An arginine sits in the middle of the site we are looking at, on a helix of an ANTAR domain-containing protein from Mycobacteriaceae. To one side, that helix presents a hydrophobic face. To the other, a short loop leads into the next helix. Our binder is an antibody Fv.

Here is the target: MAFGRPSALTRGSYRDGRRTLCAAEGVLAALQHCSLDDAFLDIIGTARRHNVAPLRLATALVSRVQGDPDQESDEAVTIAIDEAWGPLLTNSTQRAAAEARS

And here is the starting design: VH: EVQLVESGGGLVQPGGSLKLSCAASGFTFSKSEMNWVRQAPGKGLEWVARITLKALNGDTYYADSVKDRFTISRDDSKNTAYLQMNNLKTEDTAVYYCARTDVEFDMEADYWGQGTLVTVSS VL: QTVVTQEPSLTVSPGGTVTLTCGSSTGAIKDSNINNWVQQKPGQAPRGLIGSTNIRVSGTPARFSGSLLGGKAALTLSGVQPEDEAEYYCLLYQGKGAVFGGGTKLTVL

Structure prediction before any mutation:
Amino acid sequence: MAFGRPSALTRGSYRDGRRTLCAAEGVLAALQHCSLDDAFLDIIGTARRHNVAPLRLATALVSRVQGDPDQESDEAVTIAIDEAWGPLLTNSTQRAAAEARS
Amino acid sequence: EVQLVESGGGLVQPGGSLKLSCAASGFTFSKSEMNWVRQAPGKGLEWVARITLKALNGDTYYADSVKDRFTISRDDSKNTAYLQMNNLKTEDTAVYYCARTDVEFDMEADYWGQGTLVTVSS
Amino acid sequence: QTVVTQEPSLTVSPGGTVTLTCGSSTGAIKDSNINNWVQQKPGQAPRGLIGSTNIRVSGTPARFSGSLLGGKAALTLSGVQPEDEAEYYCLLYQGKGAVFGGGTKLTVL
């Protein structure tokens, strides 16, 4: 069965391609209050609309939510995230910043 | 084990029709995109058609050389993809392979079938 | 429209290192693009080797690695074996379709 990626997808300390995709699904499921399957379809559909690799999109989404500087150099990925999830991510970031000031 | 088995190839005259099947097993078919790729004798690989997940609308895409003559489809209940080929031409003679794209794990055209030969000859 | 260009043939000695390249007529290949490598040995069906630029398909030997070099996709074989003699195809998804390169015939002498 081809559940796992071929071994050794290594892109930094948190990067396992499978872990990253699952994390992105979890982020969207929590923020949009949808199922994990719906989050998966949202990621894949967004990647296909923008002709970008789903793993790169998922990686960039997780980095954005963690507050890391965007390491994705490809403007197409940034455009994809902003188009699909921009308002959702902005509201979440503003809420988290407000809670941290307490 | 991922397996893809093509069938339905054969000899057909120009202008004829043929329908190929690709029976899949060993993976979640409904989460995979399916492709048809052909190889003319002594030539390289040529992508022919792709069908996306039904959950994402089941959109289809075709190479210009086969557009309006070929139709890709899928039946997720049978784990099978199809290629309906109409108005066949001698230049369509090739071994036709199916290949999957496992979108869940970001692996494009990672597993292939054995191929089925289509010969278009008068 | 999109043309994917590969070296027509390359030769490498057993144990040697060789890099195959893949270029696109539409511009530089980026990490966000979907690039794959496929191997076809004489008389056999193709098999996937590398997907998503640098990820080995299950069963691909570790001597195969994928990368981006100078705006091109690259497949590097380190410690080449005689059984690596094959044709290697680059696959790019462009827009809503896909394009194969013309293939690189690798000879191991």
């Amino acid at each position: 069965m081809a559940f796992g990626r071929p071994s050794a997808l290594t892109r930094g300390s948190y990067r396992d391609g499978r872990r990253t995709l699952c994390a992105a699904e979890g982020v969207l499921a929590a923020l949009q209050h949808c199922s994990l399957d719906d989050a998966f379809l949202d990621i894949i559909g967004t990647a296909r609309r923008h002709n970008v690799a789903p793993l790169r999109l998922a990686t960039a989404l997780v980095s954005r939510v963690q507050g890391d500087p965007d390491q994705e150099s490809d403007e197409a990925v940034t455009i994809a995230i902003d188009e699909a999830w921009g308002p959702l991510l902005t509201n979440s970031t503003q809420r988290a910043a407000a809670e941290a000031r307490s | 084990e991922v397996q893809l088995v093509e069938s339905g190839g054969g000899l057909v005259q120009p202008g004829g029709s043929l329908k190929l099947s690709c029976a899949a097993s060993g993976f979640t078919f409904s989460k995979s995109e399916m492709n048809w790729v052909r190889q003319a004798p002594g030539k390289g690989l040529e992508w022919v058609a792709r069908i996306t997940l039904k959950a994402l609308n089941g959109d289809t895409y075709y190479a210009d050389s086969v557009k309006d003559r070929f139709t890709i489809s899928r039946d997720d209940s049978k784990n099978t993809a199809y290629l309906q080929m109409n108005n066949l031409k001698t230049e369509d003679t090739a071994v036709y392979y199916c290949a999957r794209t496992d979108v869940e794990f970001d692996m494009e055209a990672d597993y292939w079938g054995q191929g089925t030969l289509v010969t278009v000859s008068s | 429209q999109t043309v994917v260009t590969q070296e027509p043939s390359l030769t490498v000695s057993p144990g040697g290192t060789v890099t195959l390249t893949c270029g696109s007529s539409t511009g530089a290949i980026k990490d966000s693009n979907i690039n794959n490598w496929v191997q076809q040995k004489p008389g056999q069906a193709p098999r996937g080797l590398i997907g998503s630029t640098n990820i080995r398909v299950s069963g691909t030997p570790a001597r195969f690695s994928g990368s981006l070099l100078g705006g091109k996709a690259a497949l590097t074989l380190s410690g080449v074996q005689p059984e690596d003699e094959a044709e290697y195809y680059c696959l790019l998804y462009q827009g809503k379709g896909a394009v194969f390169g013309g293939g690189t015939k690798l000879t191991v002498l």

Every structure and binding outcome that follows is a computed prediction, and none comes from an experiment. Binder residues carry H: or L: for the heavy or light chain, while target residues have no prefix. Numbering runs sequentially along each chain, without an antibody scheme.

Our arginine, R48, starts in salt bridges with H:E33 and H:E108. H:L56 and H:V103 cover the hydrophobic face at F40, L41 and I44, and CDR-L1 reaches A53, R56 and D74. Each round makes its swaps on the best design so far, the template.

## Round 1: Around the helix

We begin with H:E33Q + H:V103M + H:M107V + L:G95L, and predicted binding is weaker. In CDR-H1, the neutral H:Q33 gives up the salt bridge and only grazes R48. H:M103 covers F40 and I44 as the valine does, H:V107 finds no lasting contact, and L:L95 merely brushes the surface. The missing charge is a plausible cause, although the swaps come together and the pose moves. We keep the starting design.

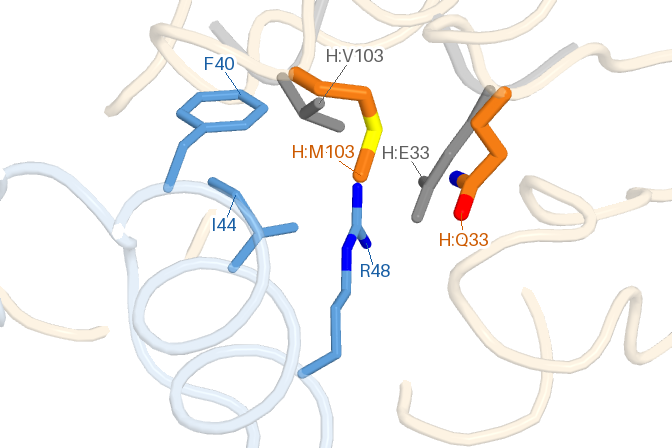
H:V103M and H:E33Q near F40, I44 and R48, with old side chains in gray, new ones in orange and target residues in blue. These views use one predicted model apiece and draw its polar contacts as dashes; the text counts only contacts that most of the models share.

## Round 2: A serine in CDR-L1

L:D31S leaves predicted binding about the same. A backbone hydrogen bond between the aspartate and R56 gives way to a hydrogen bond from serine to the same arginine. It looks like an even trade of polar contacts, and the template stays.

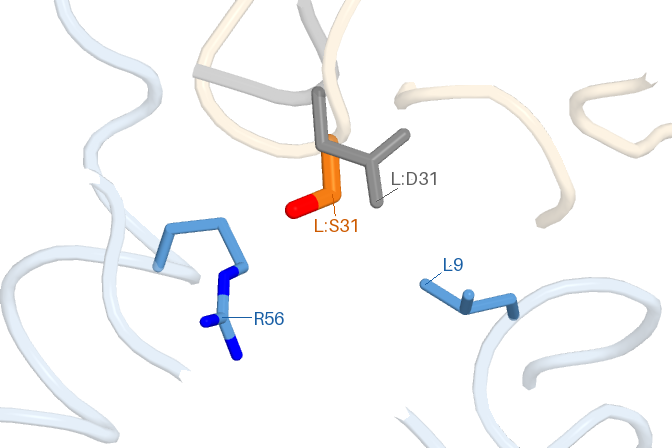
L:D31S with target residues L9 and R56.

## Round 3: An aromatic ring in CDR-H3

H:M107F gives a predicted gain. The methionine has no stable hold on the target, whereas phenylalanine settles against I44, A47, R48 and P54. A rigid, flat ring probably suits this surface of small aliphatic groups and arginine carbons better than a flexible chain does. The binder also repositions, bringing H:R50 against R48 and taking H:F105 off R18. Because this swap comes alone, we can credit it, and it enters the template.

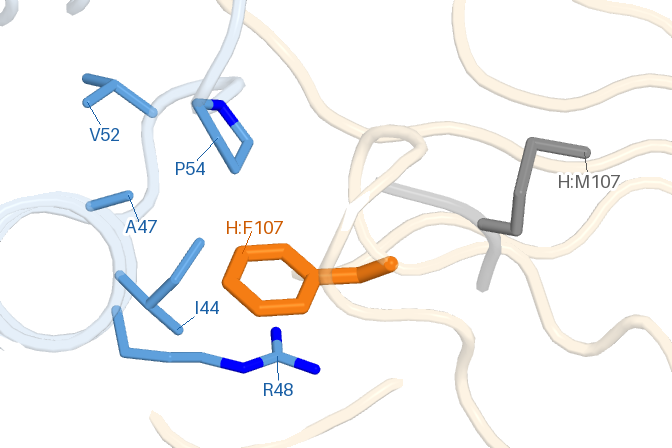
H:M107F among I44, A47, R48, V52 and P54, with the old binder laid onto the new pose.

## Round 4: Three aromatics and a lysine

With H:F105Y + H:F107G + L:K30T + L:Y93Q, we get a predicted loss. Glycine has no side chain to replace the ring's packing. In CDR-L3, L:Q93 also drops the tyrosine's contacts with R48 and N51. H:Y105 does reach R18, and L:T30 hydrogen bonds to D74, but these apparently fail to compensate. Given round 3, the missing phenylalanine is the leading suspect. Nothing carries forward.

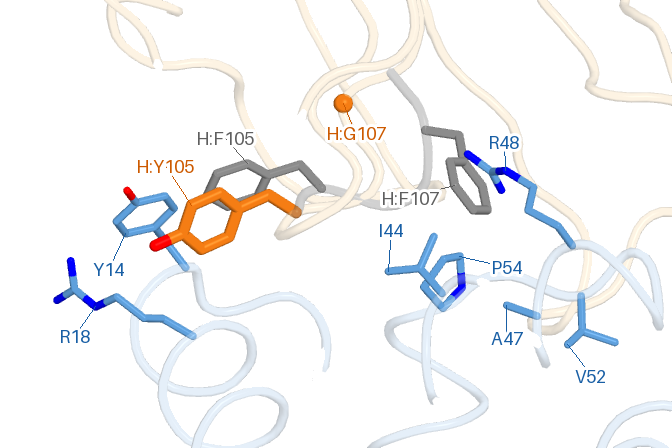
H:F105Y and H:F107G with Y14, R18, I44, A47, R48 and P54.

## Round 5: A tyrosine in CDR-L1

L:S32Y makes no appreciable difference to predicted binding. Tyrosine loses the serine's hydrogen bond to D74 and spreads across R56, D74, A76 and V77, while H:D106 lifts off A53 and P54. Notice that the hydrogen bond from L:32 to A53 survives, as it joins backbone to backbone. The added and lost contacts may cancel. We keep serine.

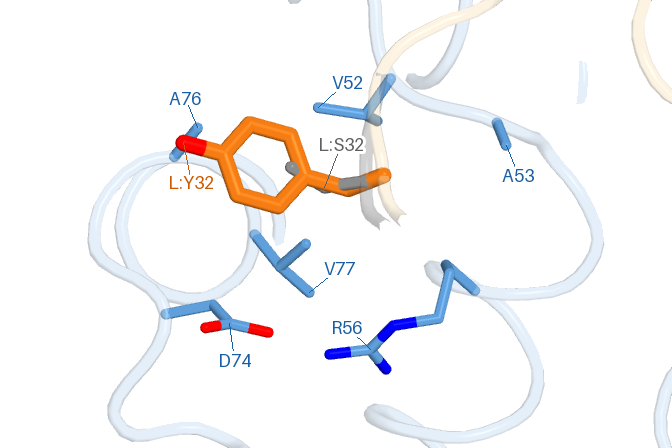
L:S32Y beside A53, R56, D74, A76 and V77.

## Round 6: Changes in three loops

Predicted binding weakens with H:L53F + H:E104I + H:F105M + L:G95S. In this template, H:E104 pairs with R18 and rests on F40, and isoleucine exchanges both for contact with L21. H:M105 stays against Y14, H:F53 gains F40 and L41, and L:S95 engages N51. Meanwhile, H:F107 loses A47 and R48. Either that loosening or the broken R18 salt bridge could outweigh the additions, which include a restored bridge from H:E108 to R48. The template holds.

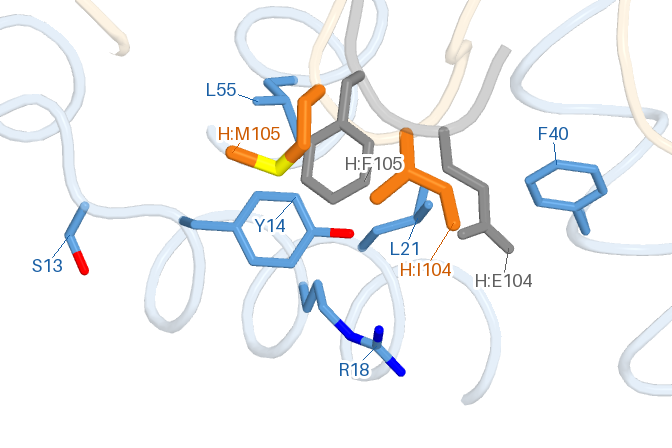
H:E104I and H:F105M with Y14, R18, L21 and F40.

## Round 7: CDR-H1 and CDR-L3

Next is H:K31I + L:Y93Q, and predicted binding is stronger. H:I31 gives up the lysine's salt bridge to D37 with no steady replacement. L:Q93 trades the tyrosine's packing against R48 and backbone hydrogen bond with N51 for a hydrogen bond to R48.

An amide oxygen is a natural partner for arginine, so that bond may help, but neither swap is tested alone. The same glutamine finds no partner in round 4, where H:F107 is absent, which suggests that it depends on its surroundings. Both swaps join the template.

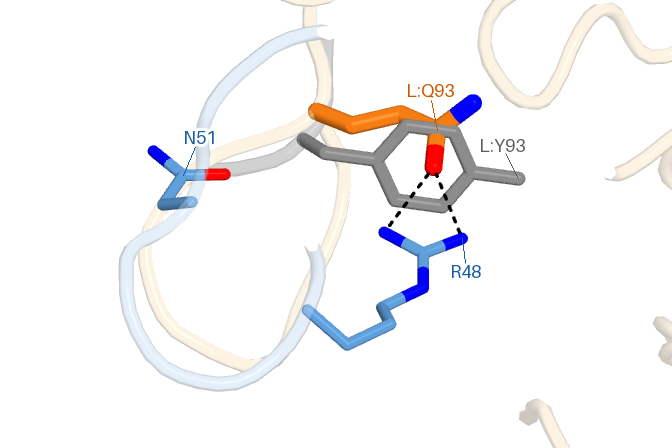
L:Y93Q next to R48 and N51.

## Round 8: Methionine and arginine

H:F107M + L:Q93R produces a predicted loss. Methionine again fails to settle where the ring sits. L:R93 lies against R48, replacing a hydrogen bond with neighbouring positive charges. The pose changes, and H:D106 loses its hydrogen bond to the backbone of target L55. Lost packing and repulsion probably both contribute, and we discard the pair.

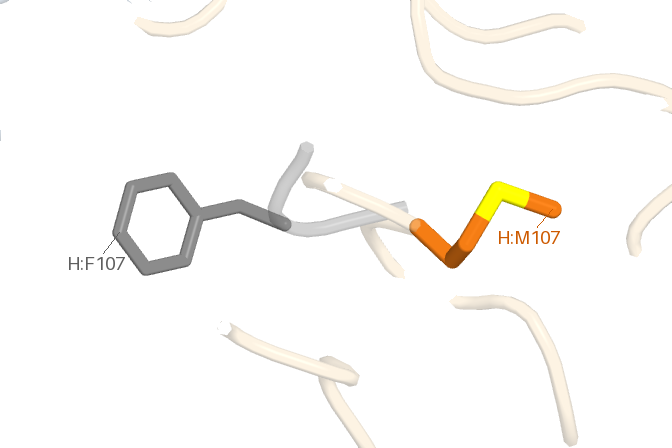
H:F107M, with the old binder laid onto the new pose and no target residue near enough to draw.

## Round 9: Glutamine and histidine

For H:F107Q + L:N54H, the prediction is weaker binding. Glutamine keeps none of the ring's contacts, and as the binder shifts, L:Q93 lets go of R48. In CDR-L2, both asparagine and histidine only skim the target near L9, so the heavy-chain swap is the likelier cause. Neither is kept.

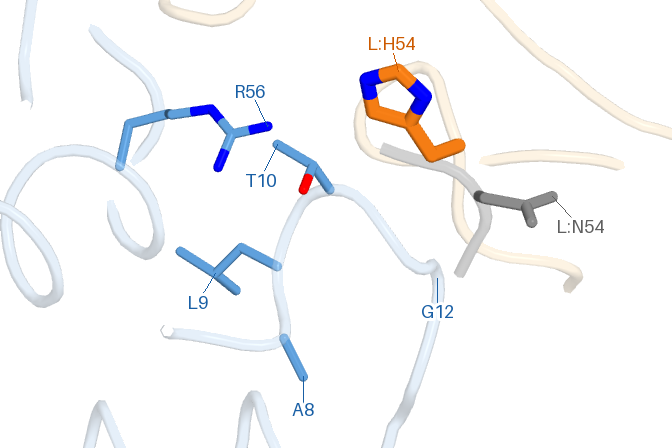
L:N54H near A8, L9, T10, G12 and R56.

## Round 10: Acids and aromatics

H:E33D + H:D106W + H:F107D + L:T53Y brings a large predicted loss. H:D33 preserves the salt bridge to R48, and L:53 stays off the target either way. The conspicuous changes are in CDR-H3. H:D106 normally fits against A53, P54 and L55 and hydrogen bonds to the L55 backbone, and tryptophan does none of this. Next door, aspartate abandons the phenylalanine's surface. Losing adjacent anchors may explain the size of the drop. The template is unchanged.

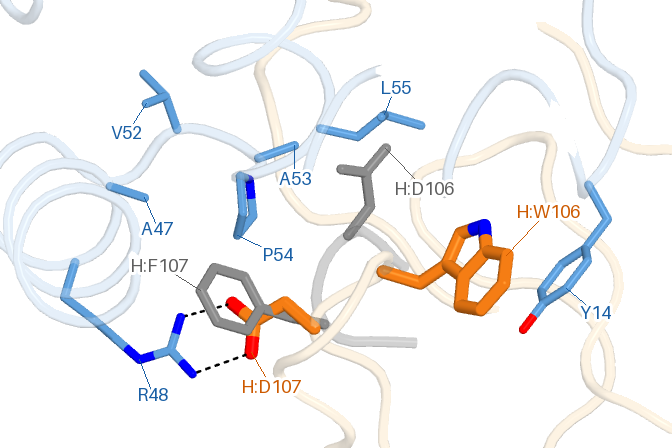
H:D106W and H:F107D with A47, R48, A53, P54 and L55.

## Round 11: Lysine and asparagine

After H:R50K + H:D106N, predicted binding is far weaker, conservative though both swaps look. In CDR-H2, H:R50 lies against R48 despite their like charges, as flat guanidinium groups can, but lysine loses that contact. H:N106 keeps only P54 and forfeits the bond to L55. That backbone lies at the start of a helix, where exposed NH groups often favor a carboxylate.

The pose moves too, pulling H:F107 off I44, A47 and R48. So one or both original residues may hold the ring in place, and we retain both.

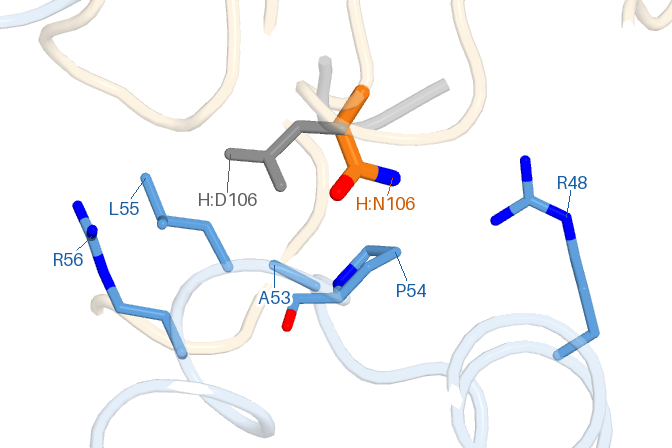
H:D106N with R48, A53, P54, L55 and R56.

## Round 12: Revisiting L:31

L:D31S, now on a newer template, leaves predicted binding essentially level. Here the aspartate forms a salt bridge with R56 but also sits near the acidic E72. Serine hydrogen bonds to R56 without carrying a charge, so it may shed an attraction and a repulsion together. The swap is not taken up in this round.

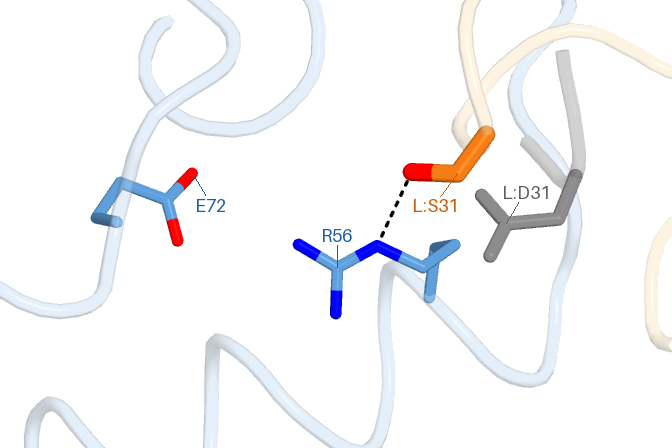
L:D31S with R56 and E72.

## Round 13: Across the light chain

L:D31S + L:I55L + L:Q94L + L:G95I yields a predicted gain. Serine again hydrogen bonds to R56, and the new leucines, like the residues they replace, make only glancing contact. In CDR-L3, however, L:I95 rests against N51, which glycine scarcely reaches.

Since L:D31S alone is neutral, the gain probably involves the other swaps. The added packing at N51 is the most visible candidate, though it is not isolated, and leucine and serine at L:95 both appear in earlier losing combinations. All four swaps go into the template.

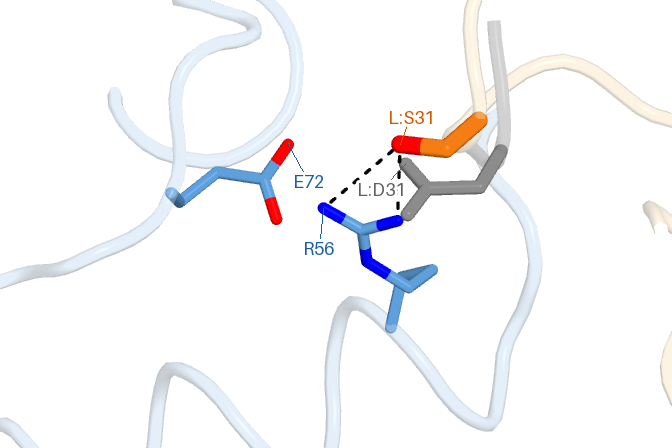
L:D31S, one of this round's swaps, beside R56 and E72.

## Round 14: Tyrosine and aspartate

Predicted binding hardly moves with H:F105Y + L:N54D. The ring at H:105 transfers from L9 to G17, and L:D54 just brushes S13. H:105 keeps changing partners from one design to another, which suggests that this edge of the site offers it no well-defined seat. We stay with the template.

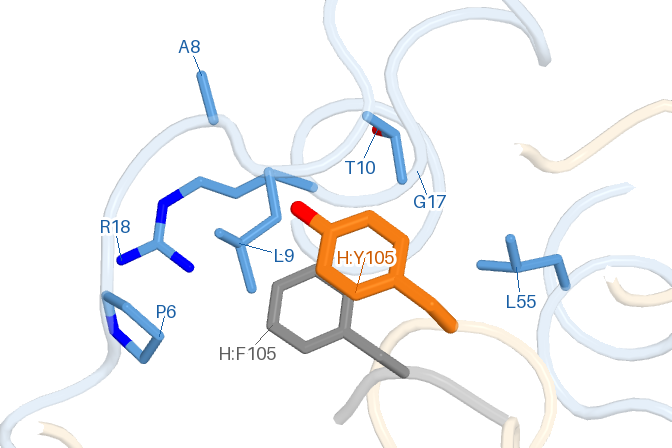
H:F105Y with target residues including L9, G17, R18 and L55.

## Round 15: Carboxylates and an amide

H:V103D + L:S31D + L:S32E + L:Q93N results in a large predicted loss. H:D103 largely withdraws from F40 and I44, a hydrophobic patch ill suited to a charge. L:D31 and L:E32 bring negative charge toward the acidic E72 and D74, and the backbone pairing with A53 disappears as the pose changes. The shorter L:N93 still bonds to N51 but no longer to R48. Any of these could contribute, and none is kept.

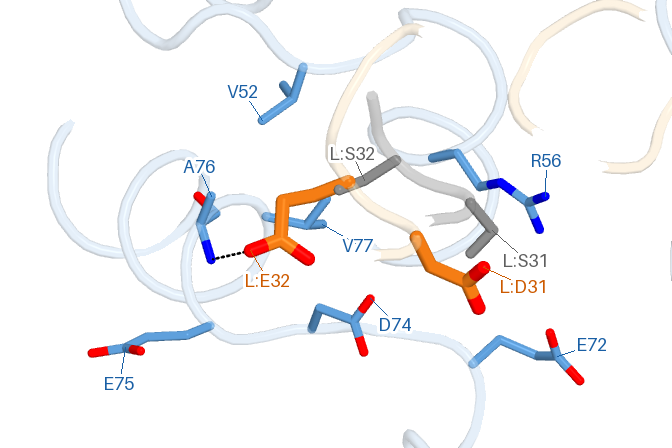
L:S32E and L:S31D near R56, E72, D74, E75 and A76.

## The resulting design

The best design is the one from round 13, with predicted binding far stronger than at the start and a confidently modelled interface. It carries H:K31I + H:M107F + L:D31S + L:I55L + L:Y93Q + L:Q94L + L:G95I.

Its sequence is: VH: EVQLVESGGGLVQPGGSLKLSCAASGFTFSISEMNWVRQAPGKGLEWVARITLKALNGDTYYADSVKDRFTISRDDSKNTAYLQMNNLKTEDTAVYYCARTDVEFDFEADYWGQGTLVTVSS VL: QTVVTQEPSLTVSPGGTVTLTCGSSTGAIKSSNINNWVQQKPGQAPRGLIGSTNLRVSGTPARFSGSLLGGKAALTLSGVQPEDEAEYYCLLQLIKGAVFGGGTKLTVL

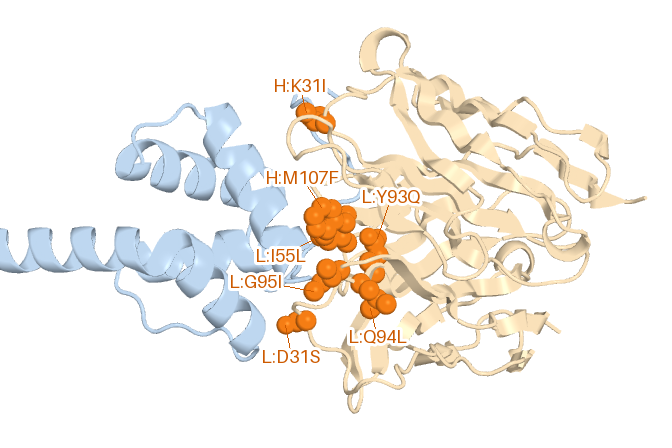
The whole final complex, with the target in pale blue, the binder in pale orange and side chains that differ from the start as orange spheres.

So what does this target want? Most clearly, the predictions favor phenylalanine at H:107, lying across I44, A47, R48 and P54. On the less direct evidence of combined swaps, they favor aspartate at H:106 for the L55 backbone and a hydrophobic side chain at H:103 for F40 and I44, beside the unchanged H:L56. Around R48, they favor an acid at H:33, arginine at H:50 and glutamine at L:93, with isoleucine at L:95 as a possible help against N51.

CDR-L1 has more latitude. Serine or aspartate at L:31 can serve R56, and serine or tyrosine at L:32 keeps the backbone bond to A53. The predictions argue against clustering acids opposite E72 and D74, putting charge on the hydrophobic face, adding another arginine beside R48, or replacing the H:107 ring with something small, flexible or polar. Even conservative swaps nearby deserve caution, because they can unseat that ring in the modelled complex.